A phenylalanine in a loop near the start of the target's chain marks this site, on a protein-tyrosine-phosphatase from Heterotrichida. The binder is a helical minibinder of 84 residues. All structures and outcomes here are computed, with no binding measurements behind them.

Target sequence: MTSFLLAMNEIEPGLFLSGIIAANNRDLVMSKGINSIVSVISDATIGNKHPDINYYTIRIDDLPMENITVHIPGAIKFIHQEMTRGKRVLVHCAAGISRSSSIMVAYFMAKYNESFDEALARVRRGRPVAWPNQGFETQLRRLDINFLRSCLTNGLEISVRSS

Starting binder: SEEIKEEQKEMLSELAKRIKAAKDQRKNNPDIGSDLLEDLKDVIKDVYKMLANNKFEDEELMKEIDEIIGEAYELAEEIMEEKQ

The two are predicted to dock like this:
């Protein structure tokens, strides 16, 4: 029987979503082959990192007035870069319902050129309880999908433009 | 101690009552699903807060906690599917 507290759901190959109990379970993290973790947590939960994991940490409370959009470009770029390098990525928050789901929704909006509703449905196929709080939903619906998609392109840029 | 275990059982009992209240409210008023979803999300958050602030070493209590959070997840999923 699968524990709900330890559920670490694979939303698509190599990309996982969970709460903090599963994310802090080293045996589970290692058994899923997780190489990288996006932690979306409050200040009160910062500090318990597995030593061989590449972390991207976002400090934000799960409150409708909190601004999650400022964190989205960096977070979805991290997820994309890690996965294109063949890494397996876990995105988590405390309960795995709102904050981590919001990041995952933004990632899928960019990756698949999907509306909020389409991306949330994709997340919920792997983790049915995924549900951004109302403020995060409003913020996600206002995002410019073309901007989000540009966060995932590696401008190999490299040619430096004077600016 | 047994005193700590009794306090933990009471905390679980109160969480279970909140889920039962949500089930009863849903039966009595099917149109309040959004409010019930927020209540259920709050129950789940309170479970995680309880786990962060307490040691639950008793295997039976941990099983009860998992059942409580599972009931909340399942009910929330049912409500979300009805809104589709």
């Amino acid at each position: 029987m699968t524990s709900f507290l330890l559920a670490m759901n694979e939303i698509e190959p190599g990309l996982f979503l969970s709460g903090i109990i599963a994310a802090n379970n080293r045996d589970l993290v290692m058994s899923k082959g997780i190489n990288s973790i996006v932690s979306v947590i409050s200040d009160a939960t910062i500090g318990n990192k597995h030593p061989d994991i590449n972390y991207y940490t976002i400090r934000i409370d799960d409150l409708p007035m909190e601004n999650i959009t400022v964190h989205i470009p960096g977070a979805i770029k991290f997820i994309h870069q890690e996965m294109t390098r063949g890494k397996r990525v876990l995105v988590h928050c405390a309960a795995g319902i709102s904050r981590s789901s919001s990041i995952m929704v933004a990632y899928f909006m960019a990756k698949y050129n999907e509306s909020f509703d389409e991306a949330l449905a994709r997340v919920r196929r792997g983790r049915p309880v995924a549900w951004p709080n109302q403020g995060f939903e409003t913020q996600l619906r206002r995002l410019d999908i073309n901007f989000l998609r540009s966060c995932l392109t590696n401008g190999l840029e490299i040619s430096v433009r004077s600016s | 101690s047994e005193e700590i275990k009794e306090e933990q059982k009471e905390m679980l009992s109160e969480l279970a009552k909140r889920i039962k209240a949500a089930k009863d409210q849903r039966k009595n008023n099917p149109d309040i699903g959004s409010d019930l979803l927020e209540d259920l999300k709050d129950v789940i958050k309170d479970v995680y807060k309880m786990l962060a602030n307490n040691k639950f070493e008793d295997e039976e209590l941990m099983k009860e906690i998992d059942e409580i959070i599972g009931e909340a997840y399942e009910l929330a999923e049912e409500i979300m599917e009805e809104k589709q």

That phenylalanine is the target's F4, and the binder faces the site with helices 2 and 3. Each variant is compared with the template, the best design so far. Substitutions always refer to the binder.

What does Y48F+G70I do? On helix 2, Y48 nestles among the target's L5, I20, I21, A94 and A95, while G70 on helix 3 grazes F4. The variant comes out behind in the prediction and cannot be placed reliably. The missing hydroxyl or crowding near F4 could be responsible, and the pair does not separate them.

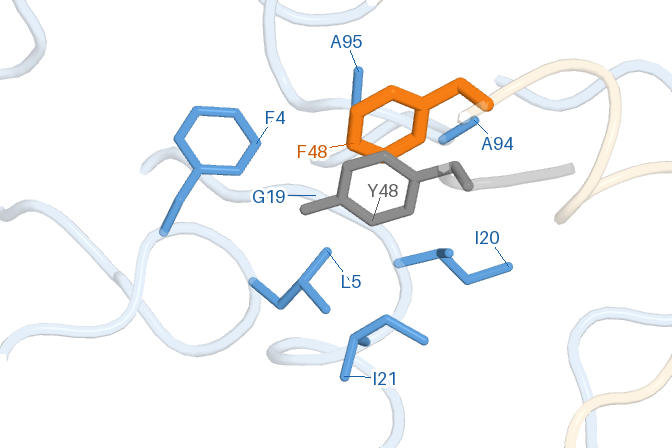
Y48F among target L5, I20, I21, A94 and A95, with the old side chain gray, the new one orange and target residues blue. Here and below, any dashes link polar atoms that lie close in one sampled model; the text goes by what most predictions agree on, which may be fewer bonds.

How does D66E+I69T fare on helix 3? D66 lies against the target's S3 and F4, hydrogen-bonding to S3 and the backbone of F4 and L5, and I69 touches L5. The pair comes out far behind in the prediction, with no dependable binding mode. A longer acid may overshoot its backbone partners, and threonine offers L5 less hydrophobic surface. Either could matter.

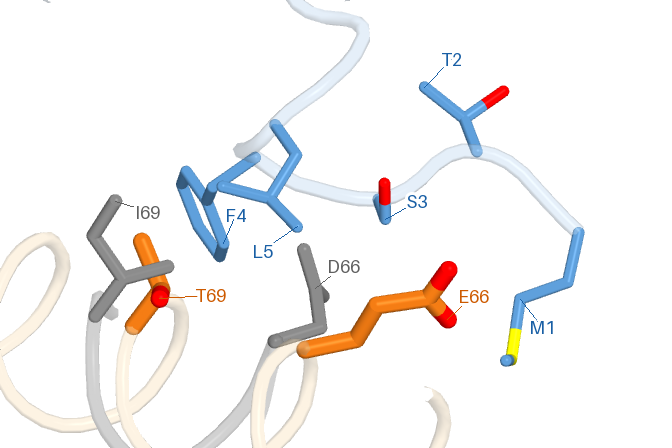
D66E+I69T beside target S3, F4 and L5.

What happens with L51F, where a helix 2 leucine meets the target's L5 and I21? The prediction puts it behind. Phenylalanine reaches the same partners, but the binder's D66 no longer rests against F4, so the larger ring may disturb the neighbouring fit.

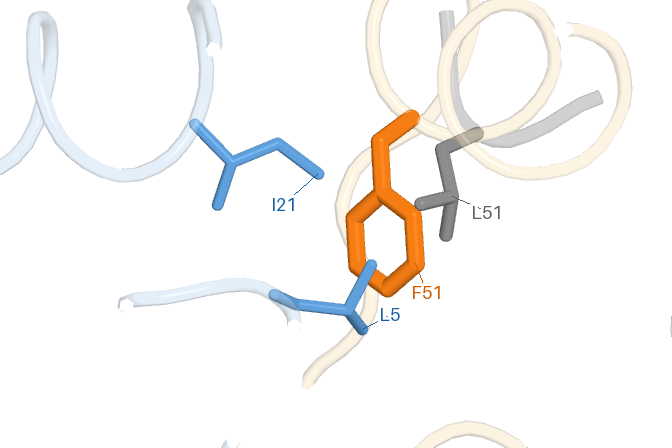
L51F with target L5 and I21.

What about E77V, replacing a helix 3 glutamate that leans on the target's P128? This variant comes out ahead in the prediction and becomes the template. Valine keeps the contact, and a small hydrophobic group probably suits the proline ring better than a charged one.

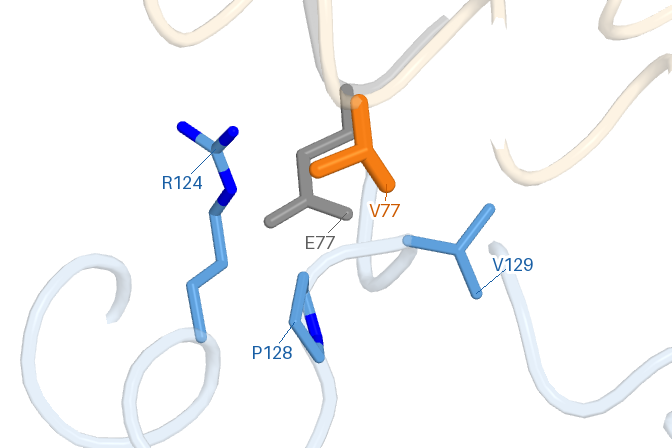
E77V near target R124, P128 and V129.

Where does L51I+I69F land? Both original residues touch the target's L5, and L51 also meets I21. In the prediction, the pair comes out behind. F69 adds F4 to its L5 contact, but I51 loses I21. Leucine's shape may fit position 51 best, though the new ring at 69 could also be costly.

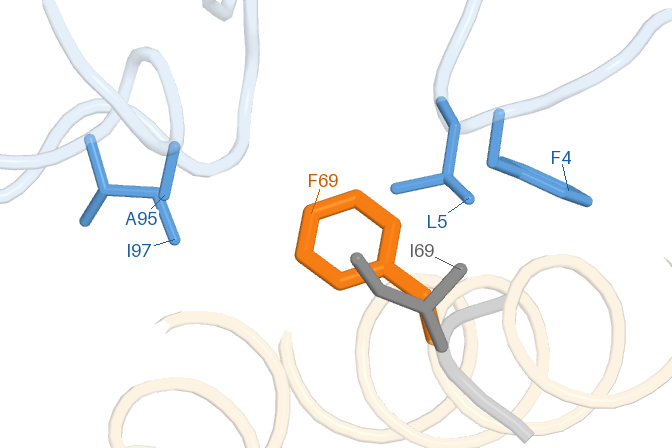
I69F among target F4, L5, A95 and I97.

What comes of A52V+Y73F? A52 on helix 2 has no lasting contact with the target, and Y73 on helix 3 sits against its F4 and V129. Together they come out ahead in the prediction, and both enter the template. V52 reaches the target's T45, while F73 keeps the old partners and adds I97. Extra hydrophobic contact is a plausible reason, but neither substitution can be credited alone.

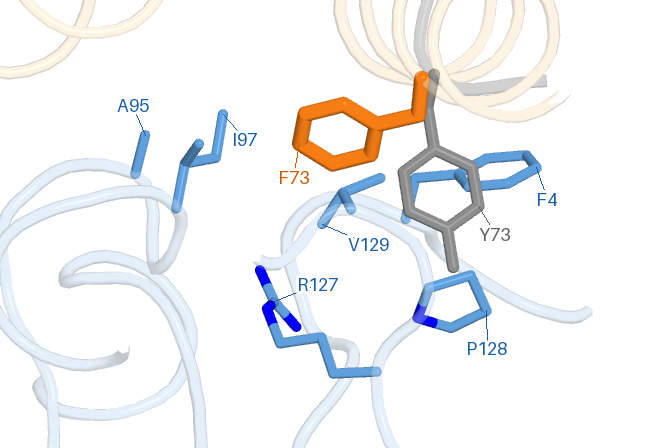
Y73F with target F4, I97 and V129.

How does the design respond to M80N, at a helix 3 methionine lying along the target's R124 and W131? It comes out behind in the prediction. Asparagine only brushes those residues, and is probably too short and polar to cover the tryptophan ring and the arginine's stem.

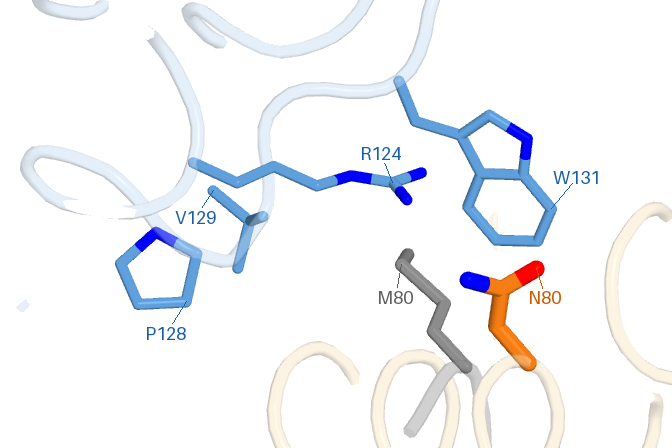
M80N near target R124 and W131.

What is the effect of A76M, at a helix 3 alanine with no consistent target contact? The prediction places it ahead, so M76 joins the template. The methionine makes no stable contact either, and the binder's F73 loses its touch on I97. The contacts do not explain this gain.

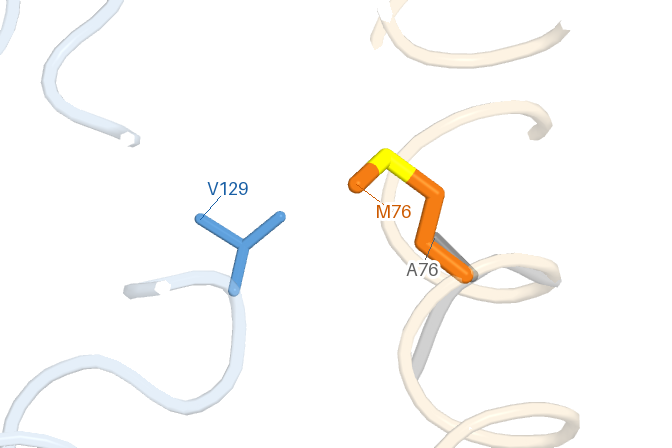
A76M near target V129.

What follows from D66K, which replaces the aspartate hydrogen-bonded to the target's S3 and the F4 and L5 backbone? Here the variant comes out far behind in the prediction, and its placement becomes uncertain. Backbone NH groups are natural partners for a carboxylate, and a long, positive lysine cannot accept their hydrogen bonds, which probably accounts for the loss.

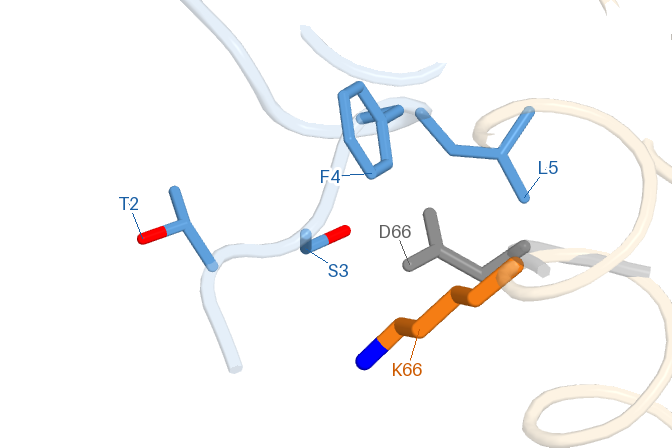
D66K, laid onto the earlier design's pose, beside target S3, F4 and L5.

How does E38S compare, given that this helix 2 glutamate has no regular partner on the target? The two designs come out about level in the prediction, and the template stays. Serine skims W131, apparently too lightly to matter.

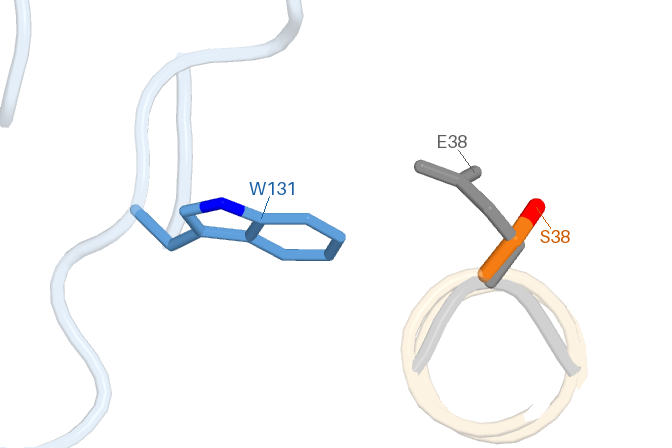
E38S near target W131.

And K83A, at a helix 3 lysine that makes no sustained target contact? It too comes out roughly even in the prediction and is not kept. Alanine also stays clear of the target, suggesting that this position contributes little.

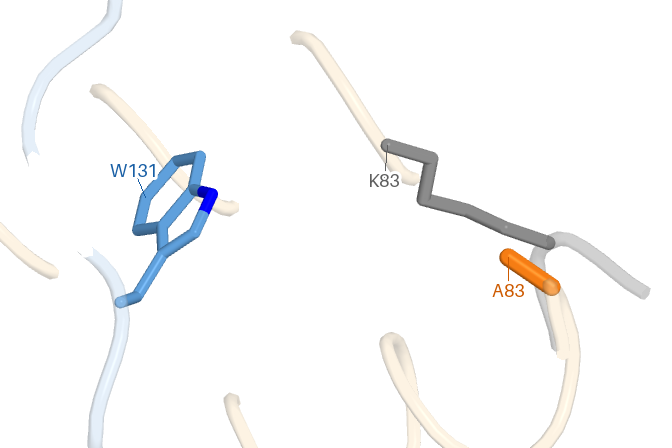
K83A with target W131.

What does G70P bring, where the helix 3 glycine lightly meets the target's F4? The prediction leaves it far behind. Proline presses on F4, and the binder's K41, M62 and D66 gain contacts with the target's I97, M1 and T2, respectively. However, D66 loses its hold on S3 and its hydrogen bond to the F4 backbone. Proline probably distorts the helix or displaces the target's loop, and the added contacts do not compensate.

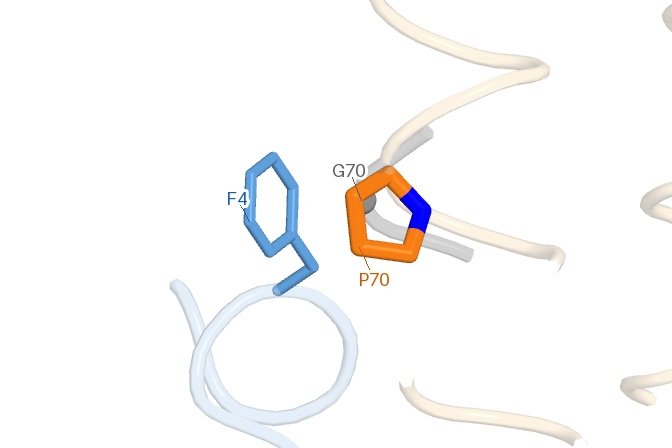
G70P beside target F4.

How does M80L turn out, with the methionine now touching the target's R124, V129 and W131? It comes out about level in the prediction, leaving M80 in place. Leucine keeps R124 and W131 but loses V129, while the binder's M76 reaches I97. Taken with M80N, this suggests that a sizeable hydrophobic side chain matters more than methionine itself.

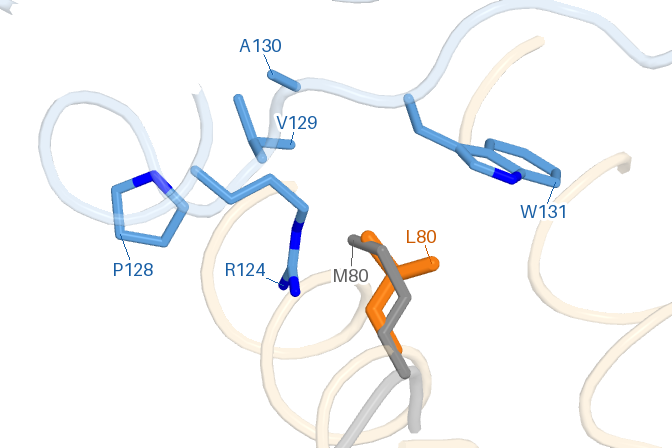
M80L with target R124, V129 and W131.

What happens when K45T replaces the helix 2 lysine that forms a salt bridge with the target's D62? The prediction has it neither clearly ahead nor behind, and the template is unchanged. Threonine has no lasting target contact, while the binder's K41 and M76 pick up I97. The salt bridge may be worth little, or those contacts may offset its loss.

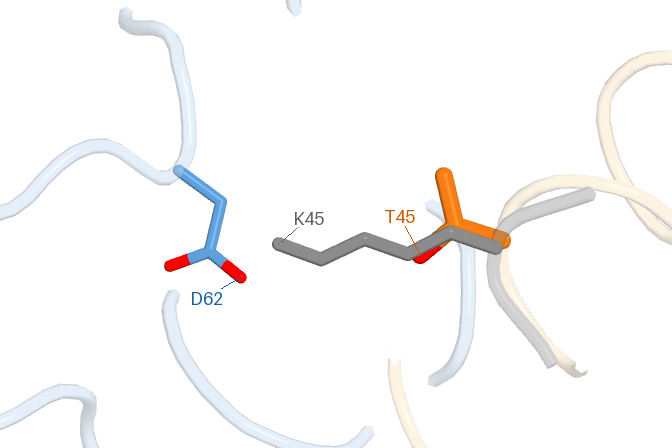
K45T near target D62.

How does Y48T+D66N perform? Y48 spans the target's L5, I20, I21, A94 and A95, and D66 grips the loop from S3 to L5. This pair comes out behind in the prediction. T48 retains only I21, and N66 keeps only the hydrogen bond to S3. The binder's K41 and M76 reach I97, and V52 reaches the target's I46, without making up the difference. The lost ring and the lost backbone bonds are both plausible causes.

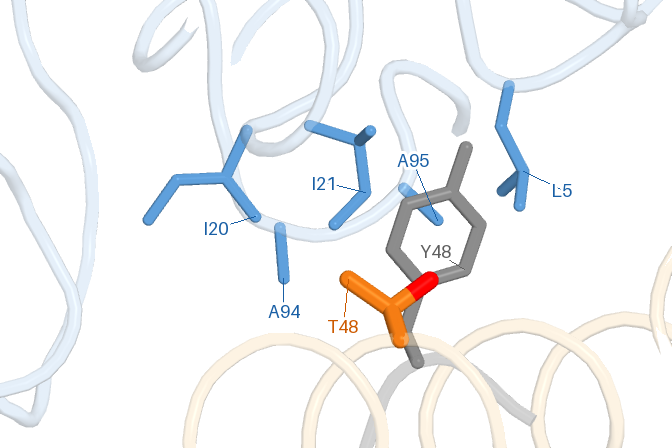
Y48T among target L5, I20, I21, A94 and A95.

What results from F73N+V77A? On helix 3, F73 touches the target's F4 and V129, and V77 meets P128 and V129. The variant comes out far behind in the prediction, with no trustworthy arrangement on the target. Both substitutions remove hydrophobic surface from the same patch, a likely cause, though their shares are unknown.

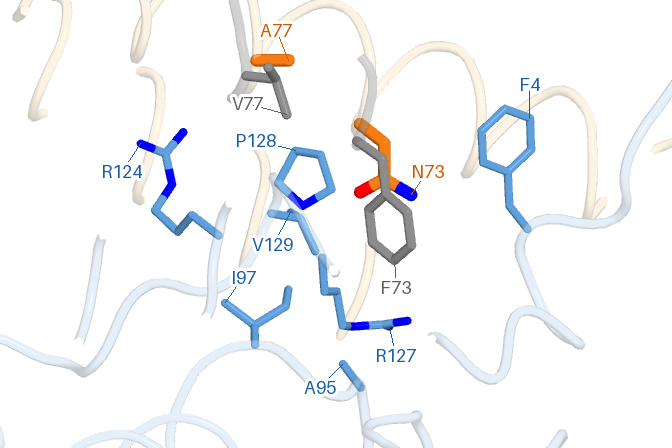
F73N+V77A, laid onto the earlier design's pose, near target F4, P128 and V129.

The best design overall carries A52V+Y73F+A76M+E77V. It comes out far ahead of the start in the prediction, with a confidently modelled interface.

Final binder: SEEIKEEQKEMLSELAKRIKAAKDQRKNNPDIGSDLLEDLKDVIKDVYKMLVNNKFEDEELMKEIDEIIGEAFELMVEIMEEKQ

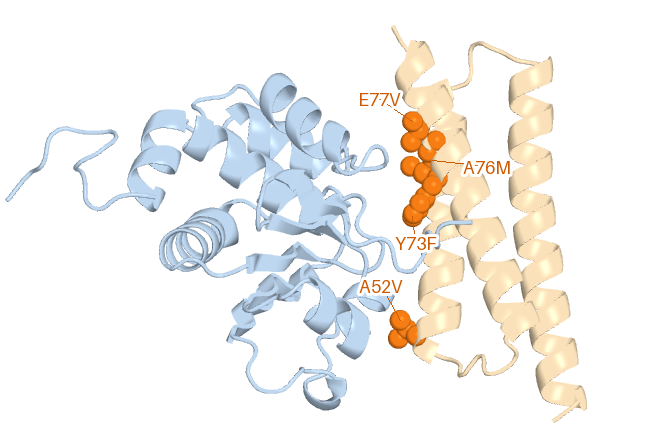
The whole final complex, with the target pale blue, the binder pale orange and side chains that differ from the start as orange spheres.

The predictions favor a binder that pairs one precise polar anchor with a broad hydrophobic face. The anchor is the binder's D66, a short acid hydrogen-bonded to the target's S3 and the backbone of F4 and L5. Around the target's L5, I20 and I21, they favor keeping the large ring of Y48 and aliphatic L51 and I69, although positions 48 and 69 change only in paired variants. Along helix 3, they favor an aromatic ring at 73 against F4 and V129, valine at 77 against P128, and methionine or leucine at 80 against R124 and W131. V52 arrives only alongside F73, and M76 helps for reasons the contacts do not reveal.

Positions 38, 45 and 83 tolerate the substitutions tried. The predictions argue against lysine at 66, proline at 70, phenylalanine at 51, a short polar residue at 80, and shrinking 73 and 77 together. Added contacts are no guarantee of better predicted binding, especially when they come at the expense of the anchor's hydrogen bonds.